Researcher: The target is a tetratricopeptide repeat-containing protein from Cytophagales. The site spans helices and loops toward its N-terminus, and the binder is a nanobody, numbered sequentially along its chain.

Target: MNRLQHLLAFCEEDPADPFNWYGLALEYQKTDPVKAGETFDLLLRDFPRYIPTYYHAAQHWADAGDETKARSVYEKGISEATAARDAHALRELRSALMRWEEEWE

Starting nanobody: EVQLVESGGGLVQPGGSLTLSCAASGFTFIGYDMAWYRQAPGKKRELVAGVKNTGITVYMDSVKGRFTISRDNAKNSVYLQMNSLRAEDTAVYYCAALDRSPSFNMYWGQGTLVTVSS

Modeller: None of these binders has been made or tested; all structures and binding effects are predictions. Each mutant is compared with the parent, the best design so far.

Researcher: Binder Arg100, in CDR3, forms a salt bridge with target Asp17 and rests against target Phe19. What does lysine in its place do?

Modeller: It is predicted to impair binding. No reliable pose emerges, but since lysine keeps the charge, arginine's reach or flat guanidinium group may matter.

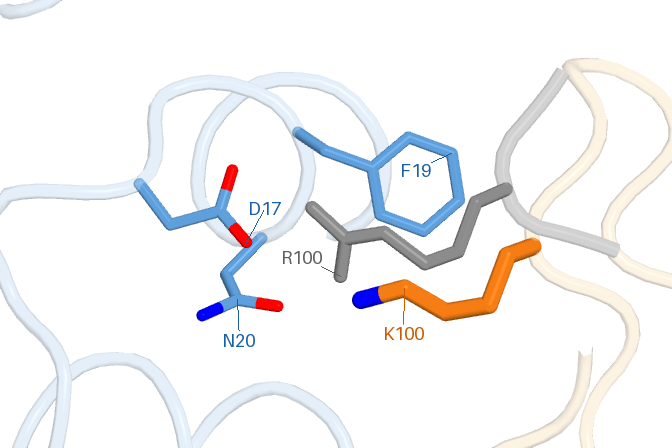
Lysine (orange) in place of Arg100 (gray), with target Asp17, Phe19 and Asn20 (blue). These views use one predicted model apiece and draw its polar contacts as dashes; a bond that most other predictions lack is treated as absent in the text.

Researcher: And tyrosine in place of Arg100?

Modeller: Predicted binding is weaker, and the pose again uncertain. A ring might suit target Phe19, but cannot replace the salt bridge.

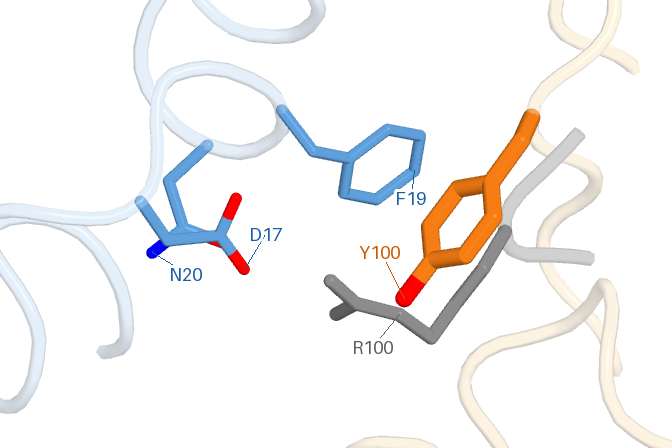
Tyrosine in place of Arg100, with target Asp17, Phe19 and Asn20.

Researcher: What about tryptophan in place of Met106, a CDR3 residue that touches target Arg3?

Modeller: Predicted binding is much stronger, and this becomes the parent. Tryptophan meets target Arg3 and His6, and the binder's framework Tyr37 gains packing and a hydrogen bond with that histidine. Binder Leu98 loses target His6 and binder Phe104 stops packing against target Arg3, but the broad indole probably more than compensates.

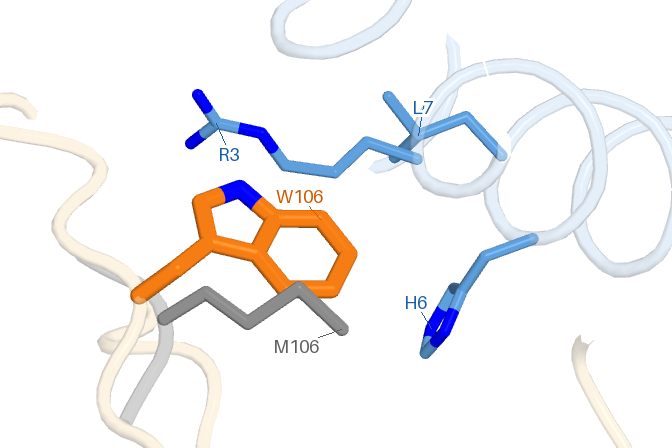
Tryptophan in place of Met106, with target Arg3, His6 and Leu7.

Researcher: On this parent, how does asparagine fare in place of Arg100, the partner of target Asp17 and Phe19?

Modeller: It is predicted to impair binding greatly. Asparagine still touches target Phe19 but loses the salt bridge, a likely cause. Among other shifts, binder Lys52 loses its bridge to target Asp14.

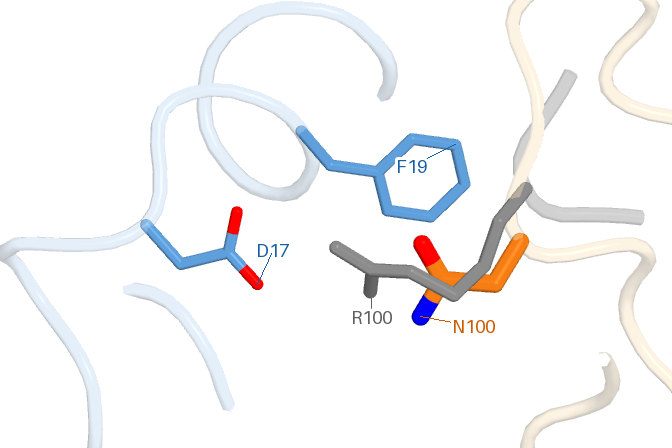
Asparagine in place of Arg100, with target Asp17 and Phe19.

Researcher: In CDR2, Val58 lies against target Ala9, Phe10 and Glu13. What if tyrosine takes its place?

Modeller: Predicted binding weakens. Tyrosine reaches the same residues, while binder Tyr37 stops packing against target His6, so the bulk may disturb the neighbouring fit.

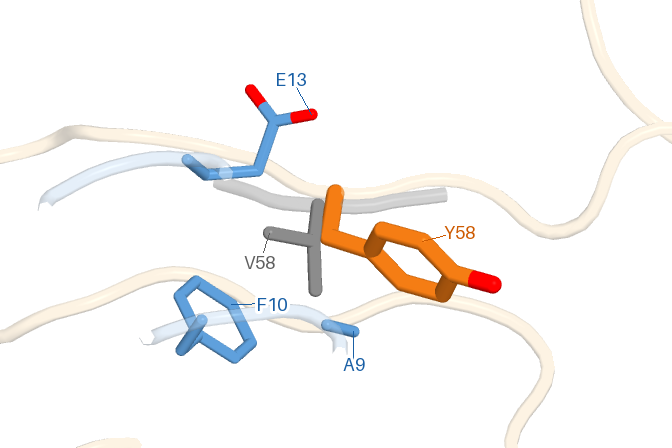
Tyrosine in place of Val58, with target Ala9, Phe10 and Glu13.

Researcher: And alanine in place of the adjacent Thr57, which only grazes target Phe10 and Glu13?

Modeller: Predicted binding is essentially unchanged, and threonine stays. Alanine is equally peripheral, suggesting this side chain contributes little.

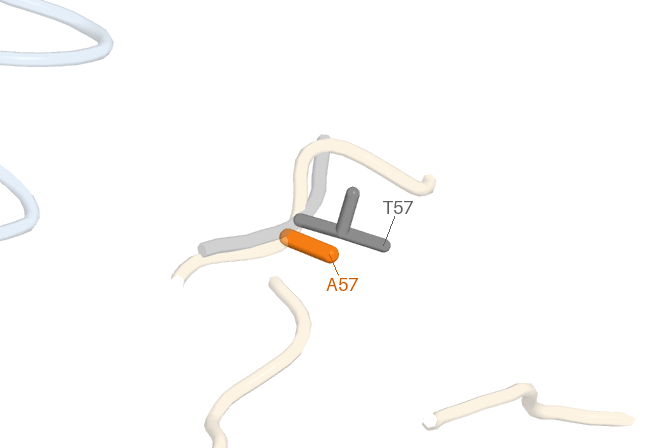
Alanine in place of Thr57, with no target residue close enough to draw.

Researcher: What about serine in place of Arg100, opposite target Asp17 and Phe19?

Modeller: Predicted binding is far weaker. There is no dependable pose, but a short, neutral side chain presumably gives up both charge pairing and reach.

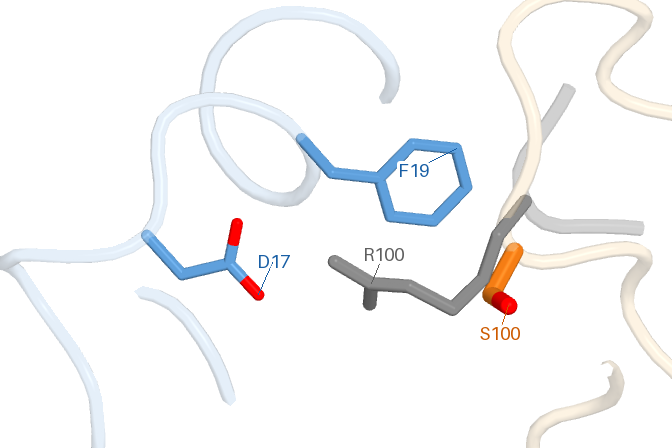
Serine in place of Arg100, with target Asp17 and Phe19.

Researcher: Gly50 in CDR2 just brushes target Phe10. What happens with aspartate in its place?

Modeller: The swap is predicted to impair binding severely. The pose is unresolved; there may be too little room for a side chain, particularly a charged one beside a nonpolar ring.

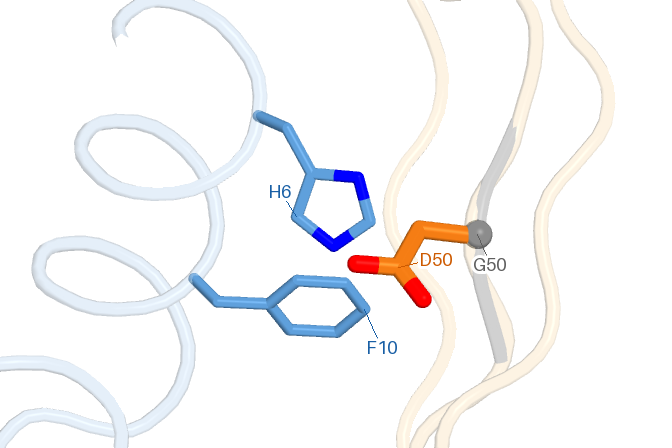
Aspartate in place of Gly50, overlaid on the parent's pose, with target His6 and Phe10.

Researcher: How about phenylalanine in place of Val58, against target Ala9, Phe10 and Glu13?

Modeller: Predicted binding is weaker. The ring keeps those contacts and adds target His6, so contacts alone don't explain it. Together with tyrosine, it suggests that aromatic bulk fits poorly here.

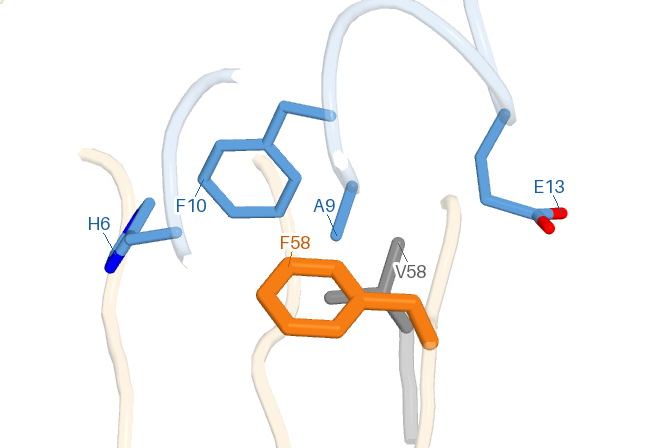
Phenylalanine in place of Val58, with target His6, Ala9, Phe10 and Glu13.

Researcher: Take asparagine in place of Thr57 with lysine in place of Phe104. The threonine skims target Phe10 and Glu13, while the CDR3 phenylalanine sits among target Leu7, Phe19, Gly23 and Leu26.

Modeller: Together they are predicted to impair binding greatly, and no trustworthy pose results. Putting a charge into that hydrophobic patch is a plausible cause, though the swaps aren't separated.

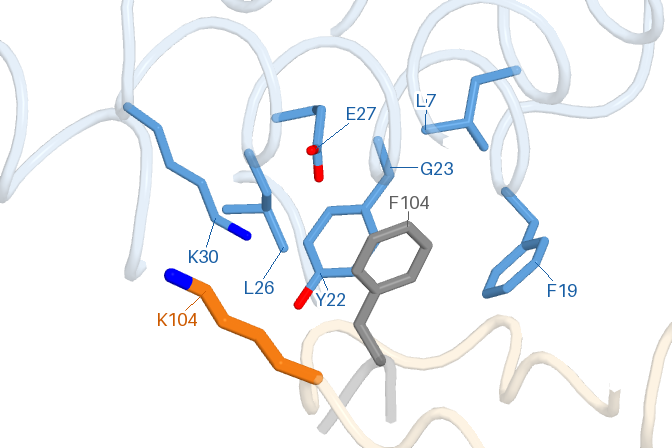
Lysine in place of Phe104, overlaid on the parent's pose, with target residues including Leu7, Phe19, Gly23 and Leu26.

Researcher: What about methionine in place of Phe104 in that patch, plus alanine in place of Val58 beside target Ala9, Phe10 and Glu13?

Modeller: Predicted binding is stronger, and both swaps carry forward. Methionine lies against target Phe19, Tyr22 and Gly23; alanine keeps target Ala9 and Phe10 but leaves Glu13. A flexible hydrophobic chain and less bulk in CDR2 may let the surfaces settle together, though neither swap can take sole credit.

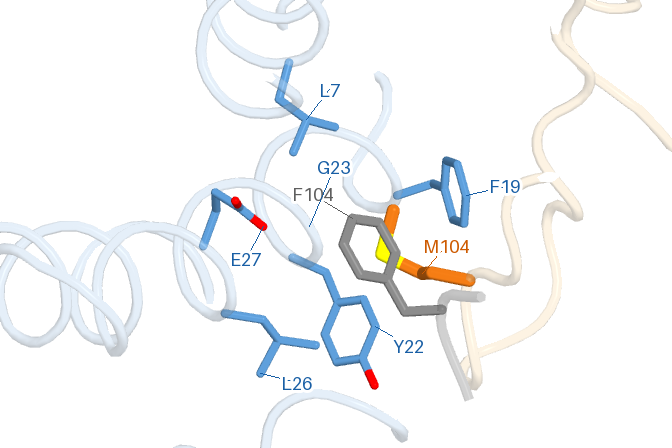
Methionine in place of Phe104, with target residues including Phe19, Tyr22 and Gly23.

Researcher: And methionine in place of Gly50, which hardly reaches target Phe10?

Modeller: Predicted binding drops sharply. Methionine contacts target His6, Ala9 and Phe10, and binder Asp33 also meets that phenylalanine. Since aspartate fares badly too, the added contacts probably reflect crowding where glycine leaves room.

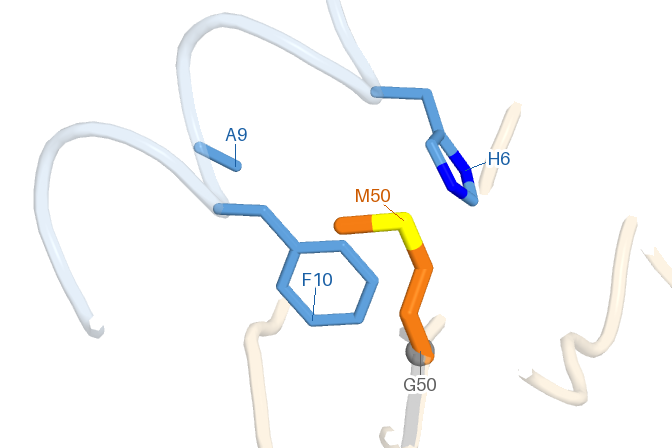
Methionine in place of Gly50, with target His6, Ala9 and Phe10.

Researcher: Ile56 in CDR2 leans on target Asp14. What does tyrosine do in its place?

Modeller: It is predicted to impair binding. Tyrosine keeps that contact, binder Lys52 gains packing with target Asp17, and binder Ala58 loses target Ala9. The larger ring may nudge the loop out of position.

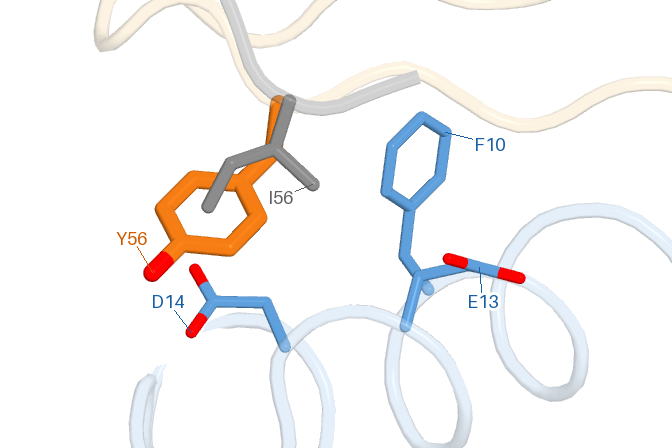
Tyrosine in place of Ile56, with target Phe10, Glu13 and Asp14.

Researcher: What about phenylalanine in place of Leu98, a CDR3 residue touching target Phe19?

Modeller: Predicted binding is much weaker. The ring additionally reaches target His6 and Leu7, while binder Tyr37 loses its hydrogen bond to that histidine and binder Leu47 loses its packing there. The ring seems to displace useful framework contacts.

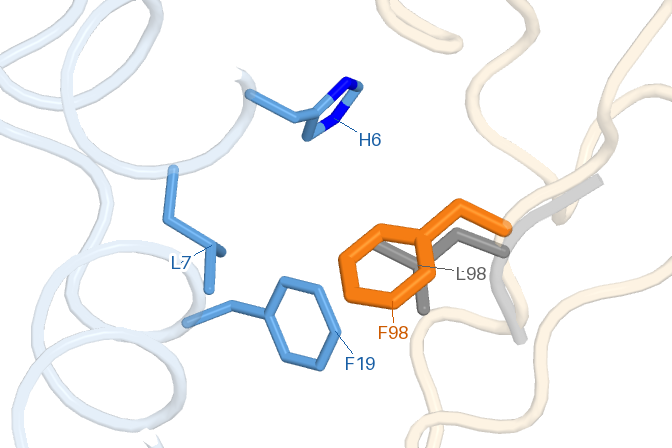
Phenylalanine in place of Leu98, with target His6, Leu7 and Phe19.

Researcher: Consider alanine in place of Val51 with valine in place of Pro102. In CDR2, Val51 scarcely meets target Phe10; in CDR3, Pro102 touches target Tyr22 and Pro52, with a backbone hydrogen bond to the tyrosine.

Modeller: This mutant is predicted to impair binding heavily. Alanine remains marginal, and valine keeps the packing but lacks the hydrogen bond. Proline's rigidity may position the backbone for that bond, although the alanine could also contribute to the loss.

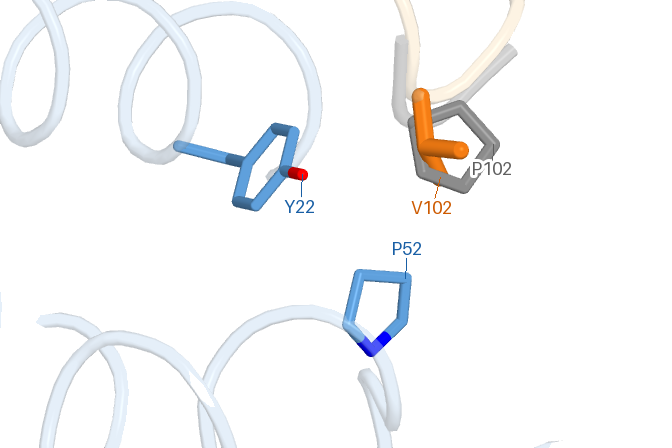
Valine in place of Pro102, with target Tyr22 and Pro52.

Researcher: And glutamate in place of Asp99, in CDR3, which has only glancing contact with target Phe19?

Modeller: That is predicted to improve binding, giving a new parent. Glutamate stays just as peripheral, and binder Ala58 loses target Ala9. The contacts don't explain the gain.

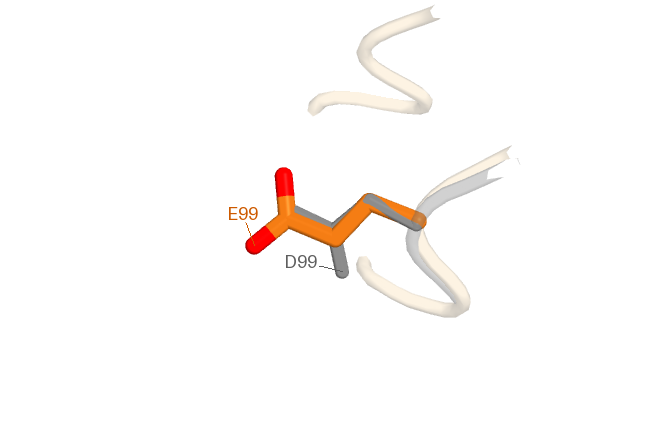
Glutamate in place of Asp99, with no target residue close enough to draw.

Researcher: What of arginine in place of Lys52 with serine in place of Ala58? Both CDR2 residues touch target Phe10, and the lysine also bridges to target Asp14 and Asp17 and hydrogen-bonds to target Asn20.

Modeller: Predicted binding is far weaker. The salt bridges and target Phe10 contacts survive, but the bond to target Asn20 disappears, as does binder Tyr37's bond to target His6, which pairs with binder Asp33 instead. Arginine's larger head or serine's polarity may rearrange the network.

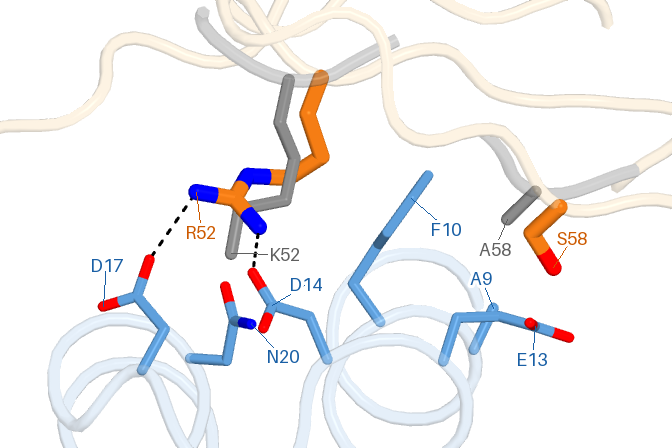
Arginine in place of Lys52 and serine in place of Ala58, with target residues including Phe10, Asp14, Asp17 and Asn20.

Researcher: How does tyrosine fare in place of Leu98, against target Phe19?

Modeller: It is predicted to impair binding. Tyrosine leaves target Phe19 for Arg3 and His6, and binder Tyr37 loses its hydrogen bond to the histidine. As with phenylalanine, a ring here appears to compete with the framework.

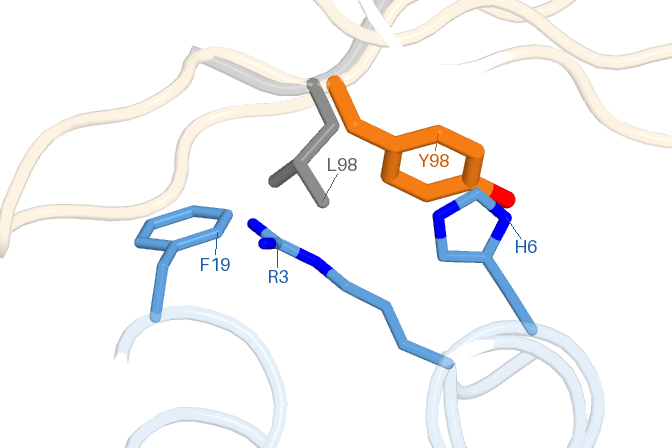
Tyrosine in place of Leu98, with target Arg3, His6 and Phe19.

Researcher: Which design comes out best overall?

Modeller: The one carrying Ala58, Glu99, Met104 and Trp106, whose predicted binding is much stronger than the starting nanobody's, with a confidently modelled interface.

Its sequence: EVQLVESGGGLVQPGGSLTLSCAASGFTFIGYDMAWYRQAPGKKRELVAGVKNTGITAYMDSVKGRFTISRDNAKNSVYLQMNSLRAEDTAVYYCAALERSPSMNWYWGQGTLVTVSS

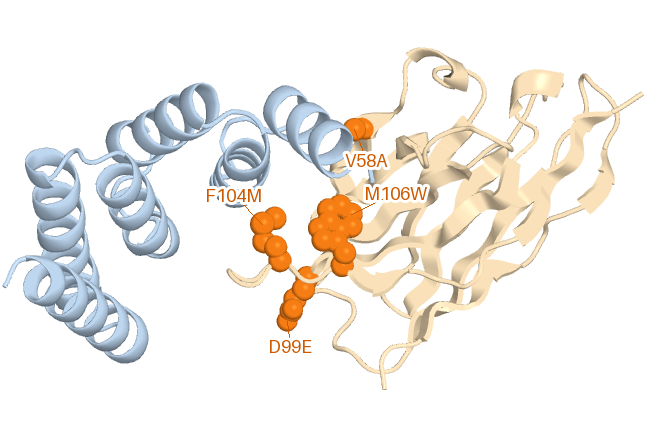
The final complex, with the target pale blue, the binder pale orange and side chains that differ from the start as orange spheres.

Researcher: So what does this target want from a binder?

Modeller: The predictions favor specific positive side chains facing its acidic loop: binder Arg100 for target Asp17, and binder Lys52 for target Asp14, Asp17 and Asn20. They favor a broad Trp106 against target Arg3 and His6, with framework Tyr37 and Leu47 free to reach that histidine. Around target Phe19 and Tyr22, they favor the binder's nonpolar Leu98, Pro102 and Met104, the methionine judged only alongside a small Ala58. Binder Gly50 and Ile56 are best kept, and Glu99 is preferred for unclear reasons.

They disfavor replacing binder Arg100, adding a side chain at position 50, or putting aromatic rings at 56, 58 or 98. Paired swaps also caution against a charge at 104, losing Pro102, or combining Arg52 with Ser58. Extra contacts alone do not ensure stronger predicted binding, especially when they cost an existing hydrogen bond.